# Side-chain swaps in a minibinder against a hemerythrin-like protein

The site on the hemerythrin-like metal-binding domain protein of Rhodoblastus acidophilus posed a mixed chemical problem. Aliphatic and aromatic side chains lay among lysines, arginines and aspartates, so a binder had to cover nonpolar surface while accommodating charges that are costly to remove from water.

Target sequence: MLIKWKDQFSIDGAIIDDDHRNLLDRINYIVTSIDARCCAKDASNAFRDLFRVTEAHFRREEALQKAASLPAAQTHHFDHDDILASFRIHIDEIEYSLSQSNDQEKKRCLSRSKAILYRWILSHIIGDDRVMIDYVSAMQAADDYWRTTSLDELATHMDSPAIERHPKSLAG

Starting minibinder, 82 residues: MKSYKEFRNILLDAFERKMINGEVDEELLEKFIDLILAVAQKIESGSSSSEEDEAFIDEYRDMMEDVLDDEDLEEFIRVFLQ

All structures and outcomes were obtained by computation, not by experiment. In the starting complex, binder helix 1 lay along the target helix bearing Tyr118, Arg119 and Leu122, while binder helix 2 reached the target's N-terminal segment, Ile126 and Arg130. Each design was made from, and compared with, the best design up to that point, called the parent. All swaps were in the binder.

## p.Gln41Glu

The p.Gln41Glu variant and its parent were predicted to bind about equally well. Neither glutamine nor glutamate at this helix 2 position kept a stable contact with the target, so the added negative charge apparently found no partner. The starting design remained the parent.

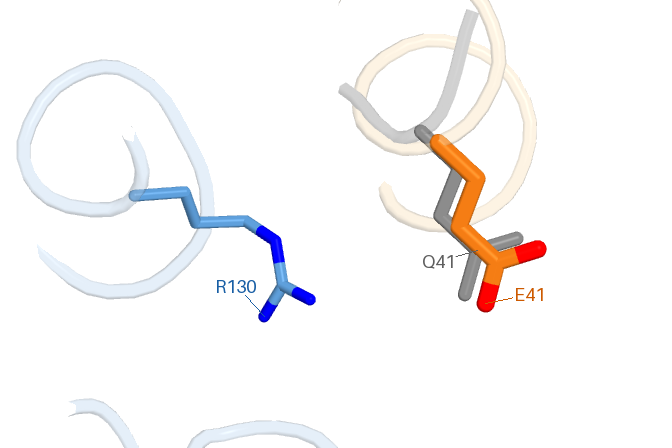
The p.Gln41Glu swap, with the old side chain in gray, the new one in orange and target Arg130 in blue. The close-ups each come from a single predicted structure, whose polar contacts are dashed; the text counts only contacts that most of the models share.

## p.Lys5Tyr + p.Glu16Asp + p.Met19Ala

Helix 1 was modified through p.Lys5Tyr + p.Glu16Asp + p.Met19Ala, and predicted affinity held roughly steady. Binder Lys5 had only grazed target Asp128, and tyrosine made no lasting contact. The shorter Asp16 preserved the salt bridge to target Arg119. Binder Met19 had rested on target Lys114, Ala115 and Tyr118, whereas alanine scarcely reached Ala115.

Elsewhere, binder Asp13 lost its salt bridge to target Arg119, while binder Phe15, Glu26 and Leu29 gained packing. These gains may have offset the losses. The swaps were not kept.

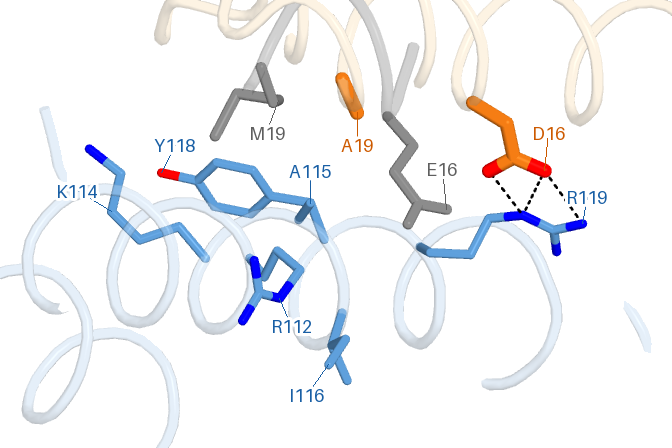
The p.Met19Ala and p.Glu16Asp swaps, with target residues including Lys114, Ala115, Tyr118 and Arg119.

## p.Tyr4Lys + p.Ser48Thr

Against the target, the p.Tyr4Lys + p.Ser48Thr form was predicted to perform better than the parent. Neither position 4 in helix 1 nor position 48 in a loop engaged the target consistently, before or after. The only new packing, between binder Glu26 and target Met1, involved neither residue, so the contacts did not readily explain the gain. Both swaps were carried forward.

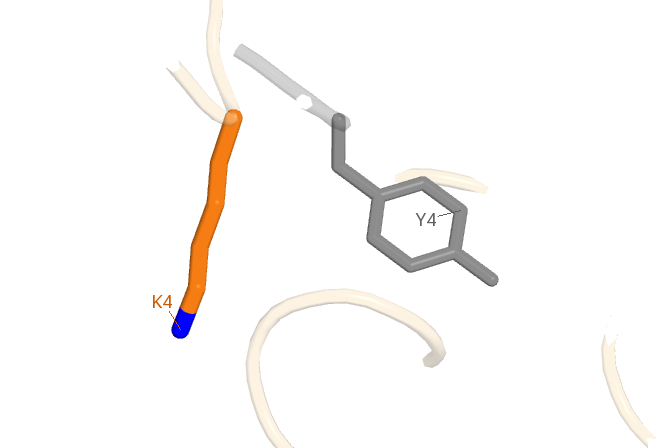
The p.Tyr4Lys swap, with no target residue near enough to be drawn.

## p.Asp13Tyr

Compared with the new parent, the p.Asp13Tyr variant was predicted to bind more weakly. Asp13 in binder helix 1 had formed a salt bridge with target Arg119; tyrosine lay against that arginine but offered no opposite charge. Binder Arg8 also lost its hydrogen bond to the backbone of target Ser123, and other packing was rearranged.

Exchanging a compact counter-charge for a bulky neutral ring was a plausible cause. The bridge alone may not account for it, since an earlier design had lost that bridge without a net penalty. Asp13 was retained.

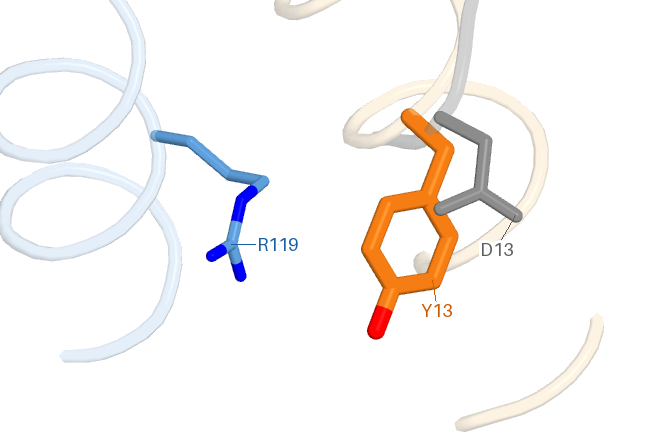
The p.Asp13Tyr swap beside target Arg119.

## p.Ile36Leu

When the binder was modified through p.Ile36Leu, its predicted affinity rose. Isoleucine at this helix 2 position had touched target Leu122, and leucine reached both Leu122 and Ile126. The two side chains are isomers, but leucine branches one carbon farther from the backbone, which probably suited the shape of this nonpolar patch.

Binder Ile20 also gained a backbone hydrogen bond to target Ser111, and binder Arg8 traded its contact with target Ser123 for one with Gly127. This design became the parent.

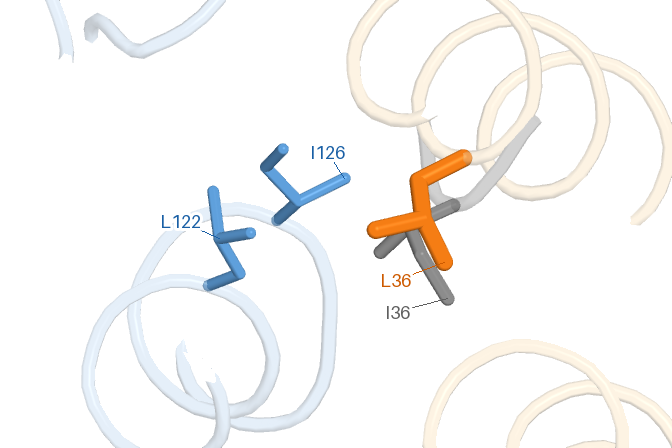
The p.Ile36Leu swap with target Leu122 and Ile126.

## p.Asn9Trp + p.Met19Ile + p.Leu37Thr

The p.Asn9Trp + p.Met19Ile + p.Leu37Thr form performed worse than the parent in the predictions. In helix 1, position 9 stayed at the margin of the interface, and Ile19 kept methionine's contacts with target Lys114, Ala115 and Tyr118 but not Met1. In helix 2, Leu37 had covered target Gln8, Phe9 and Ile126, whereas threonine only hydrogen-bonded to Gln8.

That polar bond may have been poor compensation for the lost nonpolar packing, although the swaps were not separated. None was kept.

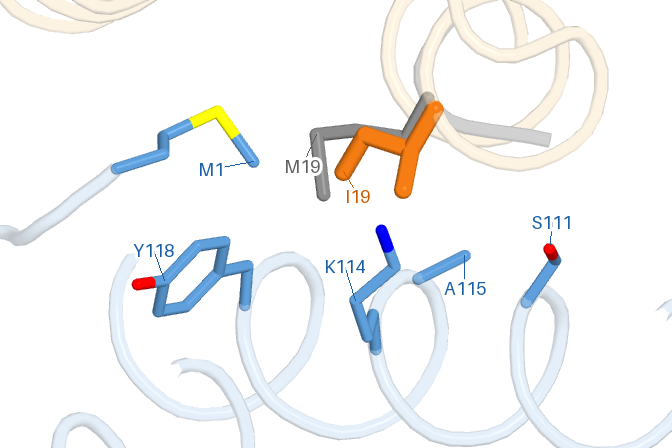
The p.Met19Ile swap with target Met1, Ser111, Lys114, Ala115 and Tyr118.

## p.Asp53Asn + p.Tyr60His

Between the p.Asp53Asn + p.Tyr60His variant and the parent, computed binding was about the same. Both positions lay in helix 3 and made no sustained contact with the target in either form, which probably explained why the changes in charge and ring chemistry mattered little. The parent was unchanged.

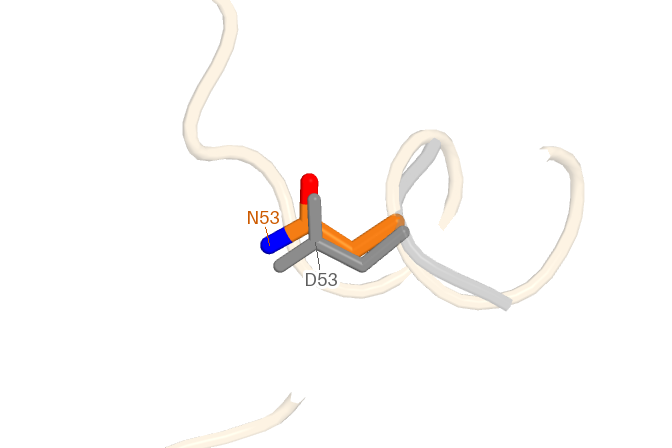
The p.Asp53Asn swap, with no target residue within drawing distance.

## p.Leu12Ile + p.Glu16Leu

Helix 1 was altered through p.Leu12Ile + p.Glu16Leu, and predicted affinity fell sharply. Binder Ile12 kept leucine's contacts with target Arg119 and Ser123 and added Leu122. Binder Leu16 lay against target Ala115 and Arg119 but could not form glutamate's salt bridge. Between them, binder Phe15 lost its packing against target Tyr118 and Arg119.

The loss may have reflected branching close to the backbone at position 12, which helices tolerate less well, or disturbed packing around positions 15 and 16. Both swaps were discarded.

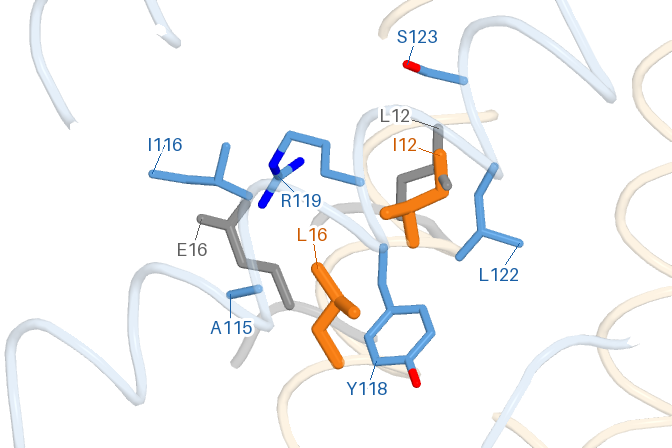
The p.Leu12Ile and p.Glu16Leu swaps, with target residues including Ala115, Tyr118, Arg119, Leu122 and Ser123.

## p.Asp25Phe + p.Leu37Tyr + p.Glu44Asp

Against the target, the p.Asp25Phe + p.Leu37Tyr + p.Glu44Asp form was predicted to perform far worse than the parent. Loop position 25 merely brushed target Met1 with either side chain. In helix 2, Tyr37 still met target Gln8 and Ile126 but lost Phe9, and Asp44 gave up the packing and salt bridge that glutamate had made with target Arg130.

Aspartate was probably too short to reach that arginine, and tyrosine may have fitted poorly in leucine's place. Their separate effects were unknown, and the parent stood.

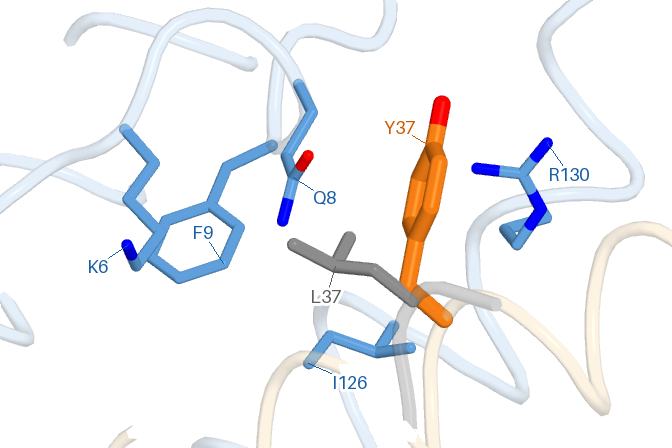
The p.Leu37Tyr swap with target Lys6, Gln8, Phe9, Ile126 and Arg130.

## p.Glu16Val + p.Val24Trp + p.Leu37Asn

Relative to the parent, the p.Glu16Val + p.Val24Trp + p.Leu37Asn variant was expected to bind far more weakly. Binder Val16 touched target Ala115, Tyr118 and Arg119 without the former salt bridge. In the binder loop, Trp24 extended valine's contact with target Met1 to Leu2 and Ile3. Binder Asn37 held none of leucine's contacts.

The binder also shifted on the target, and its Phe15 came away from target Tyr118 and Arg119. The wider loop contact evidently did not make up for the disruption, and no swap was retained.

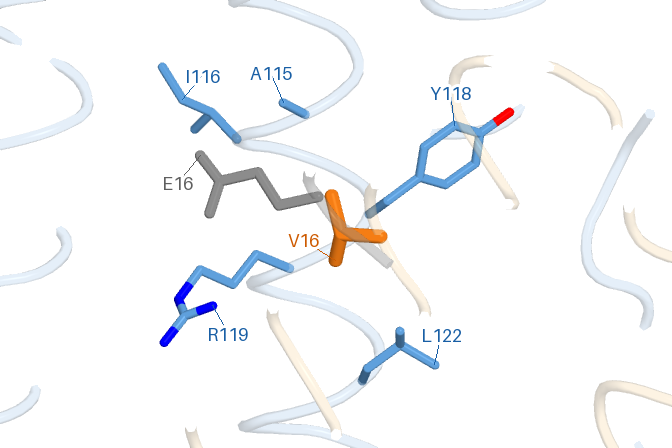
The p.Glu16Val swap with target Ala115, Ile116, Tyr118, Arg119 and Leu122.

## p.Leu12His + p.Met19Gln + p.Asp25Tyr

With the binder modified through p.Leu12His + p.Met19Gln + p.Asp25Tyr, predicted affinity dropped steeply. In the parent, Leu12 had rested against target Arg119 and Ser123, Met19 had covered target Met1, Lys114, Ala115 and Tyr118, and Asp25 had been peripheral.

The variant could not be placed reliably on the target, so its contacts were unknown. Putting polar groups at two nonpolar positions of helix 1 may have undermined its binding face. The parent was kept.

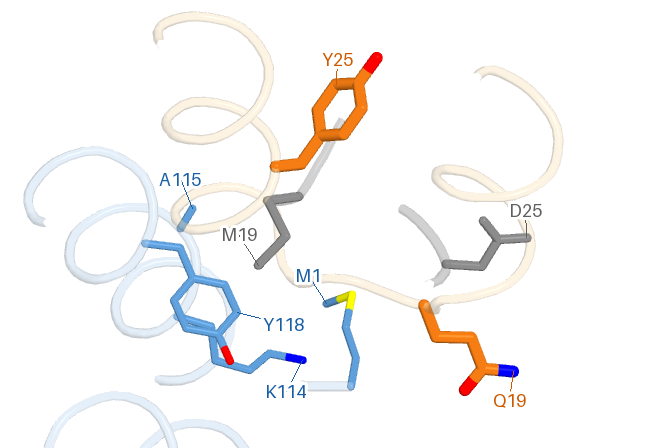
The p.Met19Gln and p.Asp25Tyr swaps, superimposed on the parent's pose, with target Met1, Lys114, Ala115 and Tyr118.

## p.Arg8Leu + p.Gln41Glu + p.Phe80Met

The p.Arg8Leu + p.Gln41Glu + p.Phe80Met form was predicted to outperform the parent. Arg8 in helix 1 had contacted target Gly127 and formed a salt bridge with target Asp128, whereas leucine only skimmed Ile126 and Gly127. Binder Lys4 now settled against target Gly127 and hydrogen-bonded to its backbone. Binder Glu41 gained a hydrogen bond to target Gln8, while position 80 in helix 4 remained out of steady contact.

Removing the arginine may have made room for Lys4. Because p.Gln41Glu alone had been neutral in the starting design, any benefit from it presumably depended on the other changes. All three swaps were carried forward.

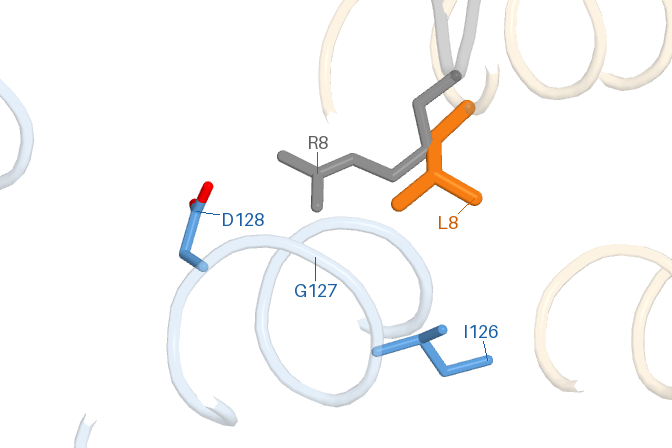
The p.Arg8Leu swap with target Ile126, Gly127 and Asp128.

## p.Lys4Met + p.Leu12Val + p.Leu37Tyr

Set against this parent, the p.Lys4Met + p.Leu12Val + p.Leu37Tyr variant was predicted to bind much more weakly. Binder Met4, lacking lysine's amino group, lost the hydrogen bond to target Gly127. The smaller Val12 kept target Arg119 but no longer reached Ser123. Binder Tyr37 gained a hydrogen bond to the backbone of target Gln8 and contact with Arg130, but left target Lys6 and Phe9.

Binder Ile33 and Leu36 also lost some packing, and binder Asp34 lost its salt bridge to target Lys6. This suggested that the larger ring had unsettled helix 2, although no swap was isolated. The design was set aside.

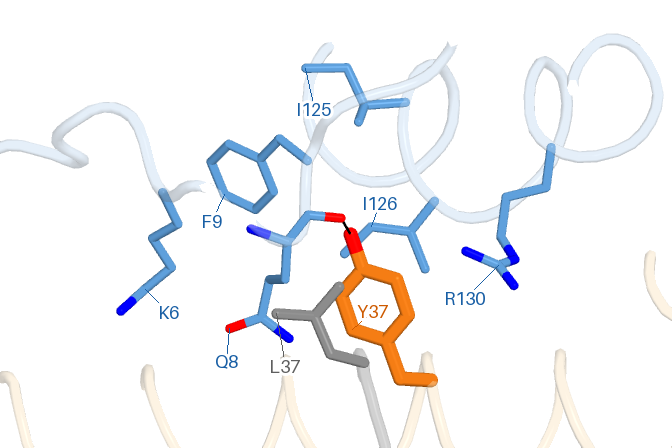
The p.Leu37Tyr swap with target Lys6, Gln8, Phe9, Ile125, Ile126 and Arg130.

## p.Glu16Ala

The binder was changed through p.Glu16Ala alone, and its predicted affinity stayed about level. Alanine still touched target Arg119, but the salt bridge was gone, as was the contact between binder Phe15 and that arginine.

The bridge thus appeared dispensable here, perhaps because binder Asp13 also paired with target Arg119. By inference, the earlier designs with leucine or valine at position 16 had suffered more from side-chain shape or accompanying swaps than from the missing charge. The parent kept Glu16.

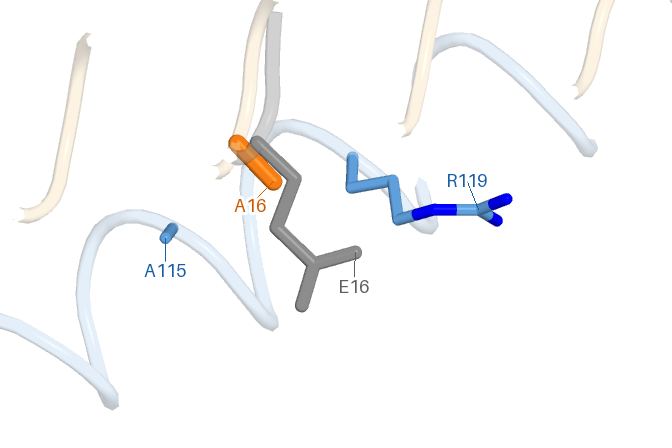
The p.Glu16Ala swap with target Ala115 and Arg119.

## p.Lys5Val + p.Leu12Gln + p.Ile33Phe

Against the target, the p.Lys5Val + p.Leu12Gln + p.Ile33Phe form was computed to perform far worse than the parent. Binder Lys5 had made only glancing contact with target Asp79 and Asp128. Binder Leu12, however, had lain against target Arg119 and Ser123, and Ile33 in helix 2 had sat among target Ile3, Lys6, Phe9 and Leu122.

No dependable bound arrangement emerged for the variant. A polar amide at position 12 and crowding by a ring at position 33 were both possible causes. The swaps were not adopted.

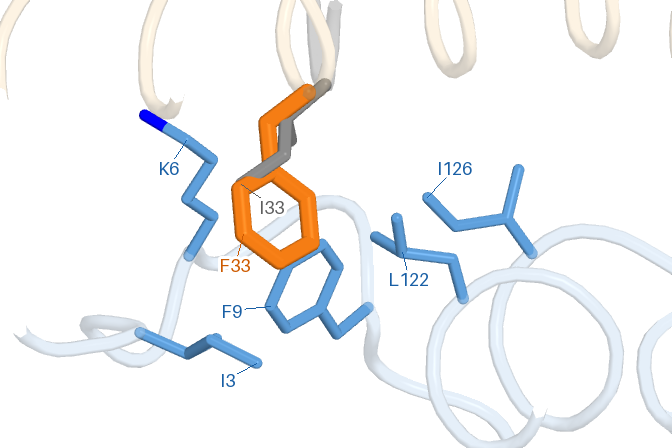
The p.Ile33Phe swap with target Ile3, Lys6, Phe9, Leu122 and Ile126.

## The resulting binder and the preferences of the site

The best design carried p.Tyr4Lys + p.Arg8Leu + p.Ile36Leu + p.Gln41Glu + p.Ser48Thr + p.Phe80Met. It was predicted to bind far better than the starting design, and its interface was modelled with confidence.

Final sequence: MKSKKEFLNILLDAFERKMINGEVDEELLEKFIDLLLAVAEKIESGSTSSEEDEAFIDEYRDMMEDVLDDEDLEEFIRVMLQ

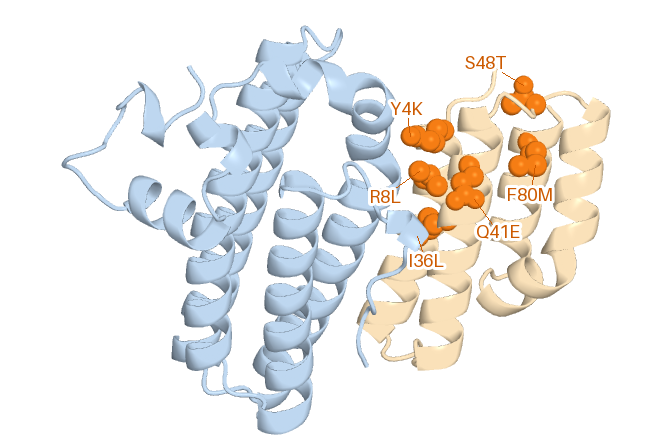
The final complex, with the target in pale blue, the binder in pale orange and the side chains that differ from the start as orange spheres.

The predictions favored a nonpolar binder face spread over two helices. Leu12, Phe15, Met19 and Ile20 followed the target helix from Arg112 to Ser123, while binder Leu29, Ile33, Leu36 and Leu37 covered target Met1, Ile3, Phe9, Leu122 and Ile126. Leucine at position 36 was the only gain traced to a single swap.

Around this face, the favored binder placed acidic side chains opposite the target's basic ones: Asp13 at Arg119, Glu30 and Asp34 at Lys6, and Glu44 at Arg130. Binder Lys4 and Glu41 supplied hydrogen bonds to target Gly127 and Gln8. The salt bridges from binder positions 8 and 16 appeared expendable, and alanine was tolerated at position 19 in one combination.

The predictions disfavored tyrosine in place of binder Asp13 and every design that replaced Leu12 or Leu37, although those leucines were only changed alongside other residues. With the same caveat, they argued against a ring at position 33 and a shorter acid at position 44. Overall, they favored well-fitted aliphatic side chains at the center of the site, with charged and hydrogen-bonding groups long enough to reach partners at its edge.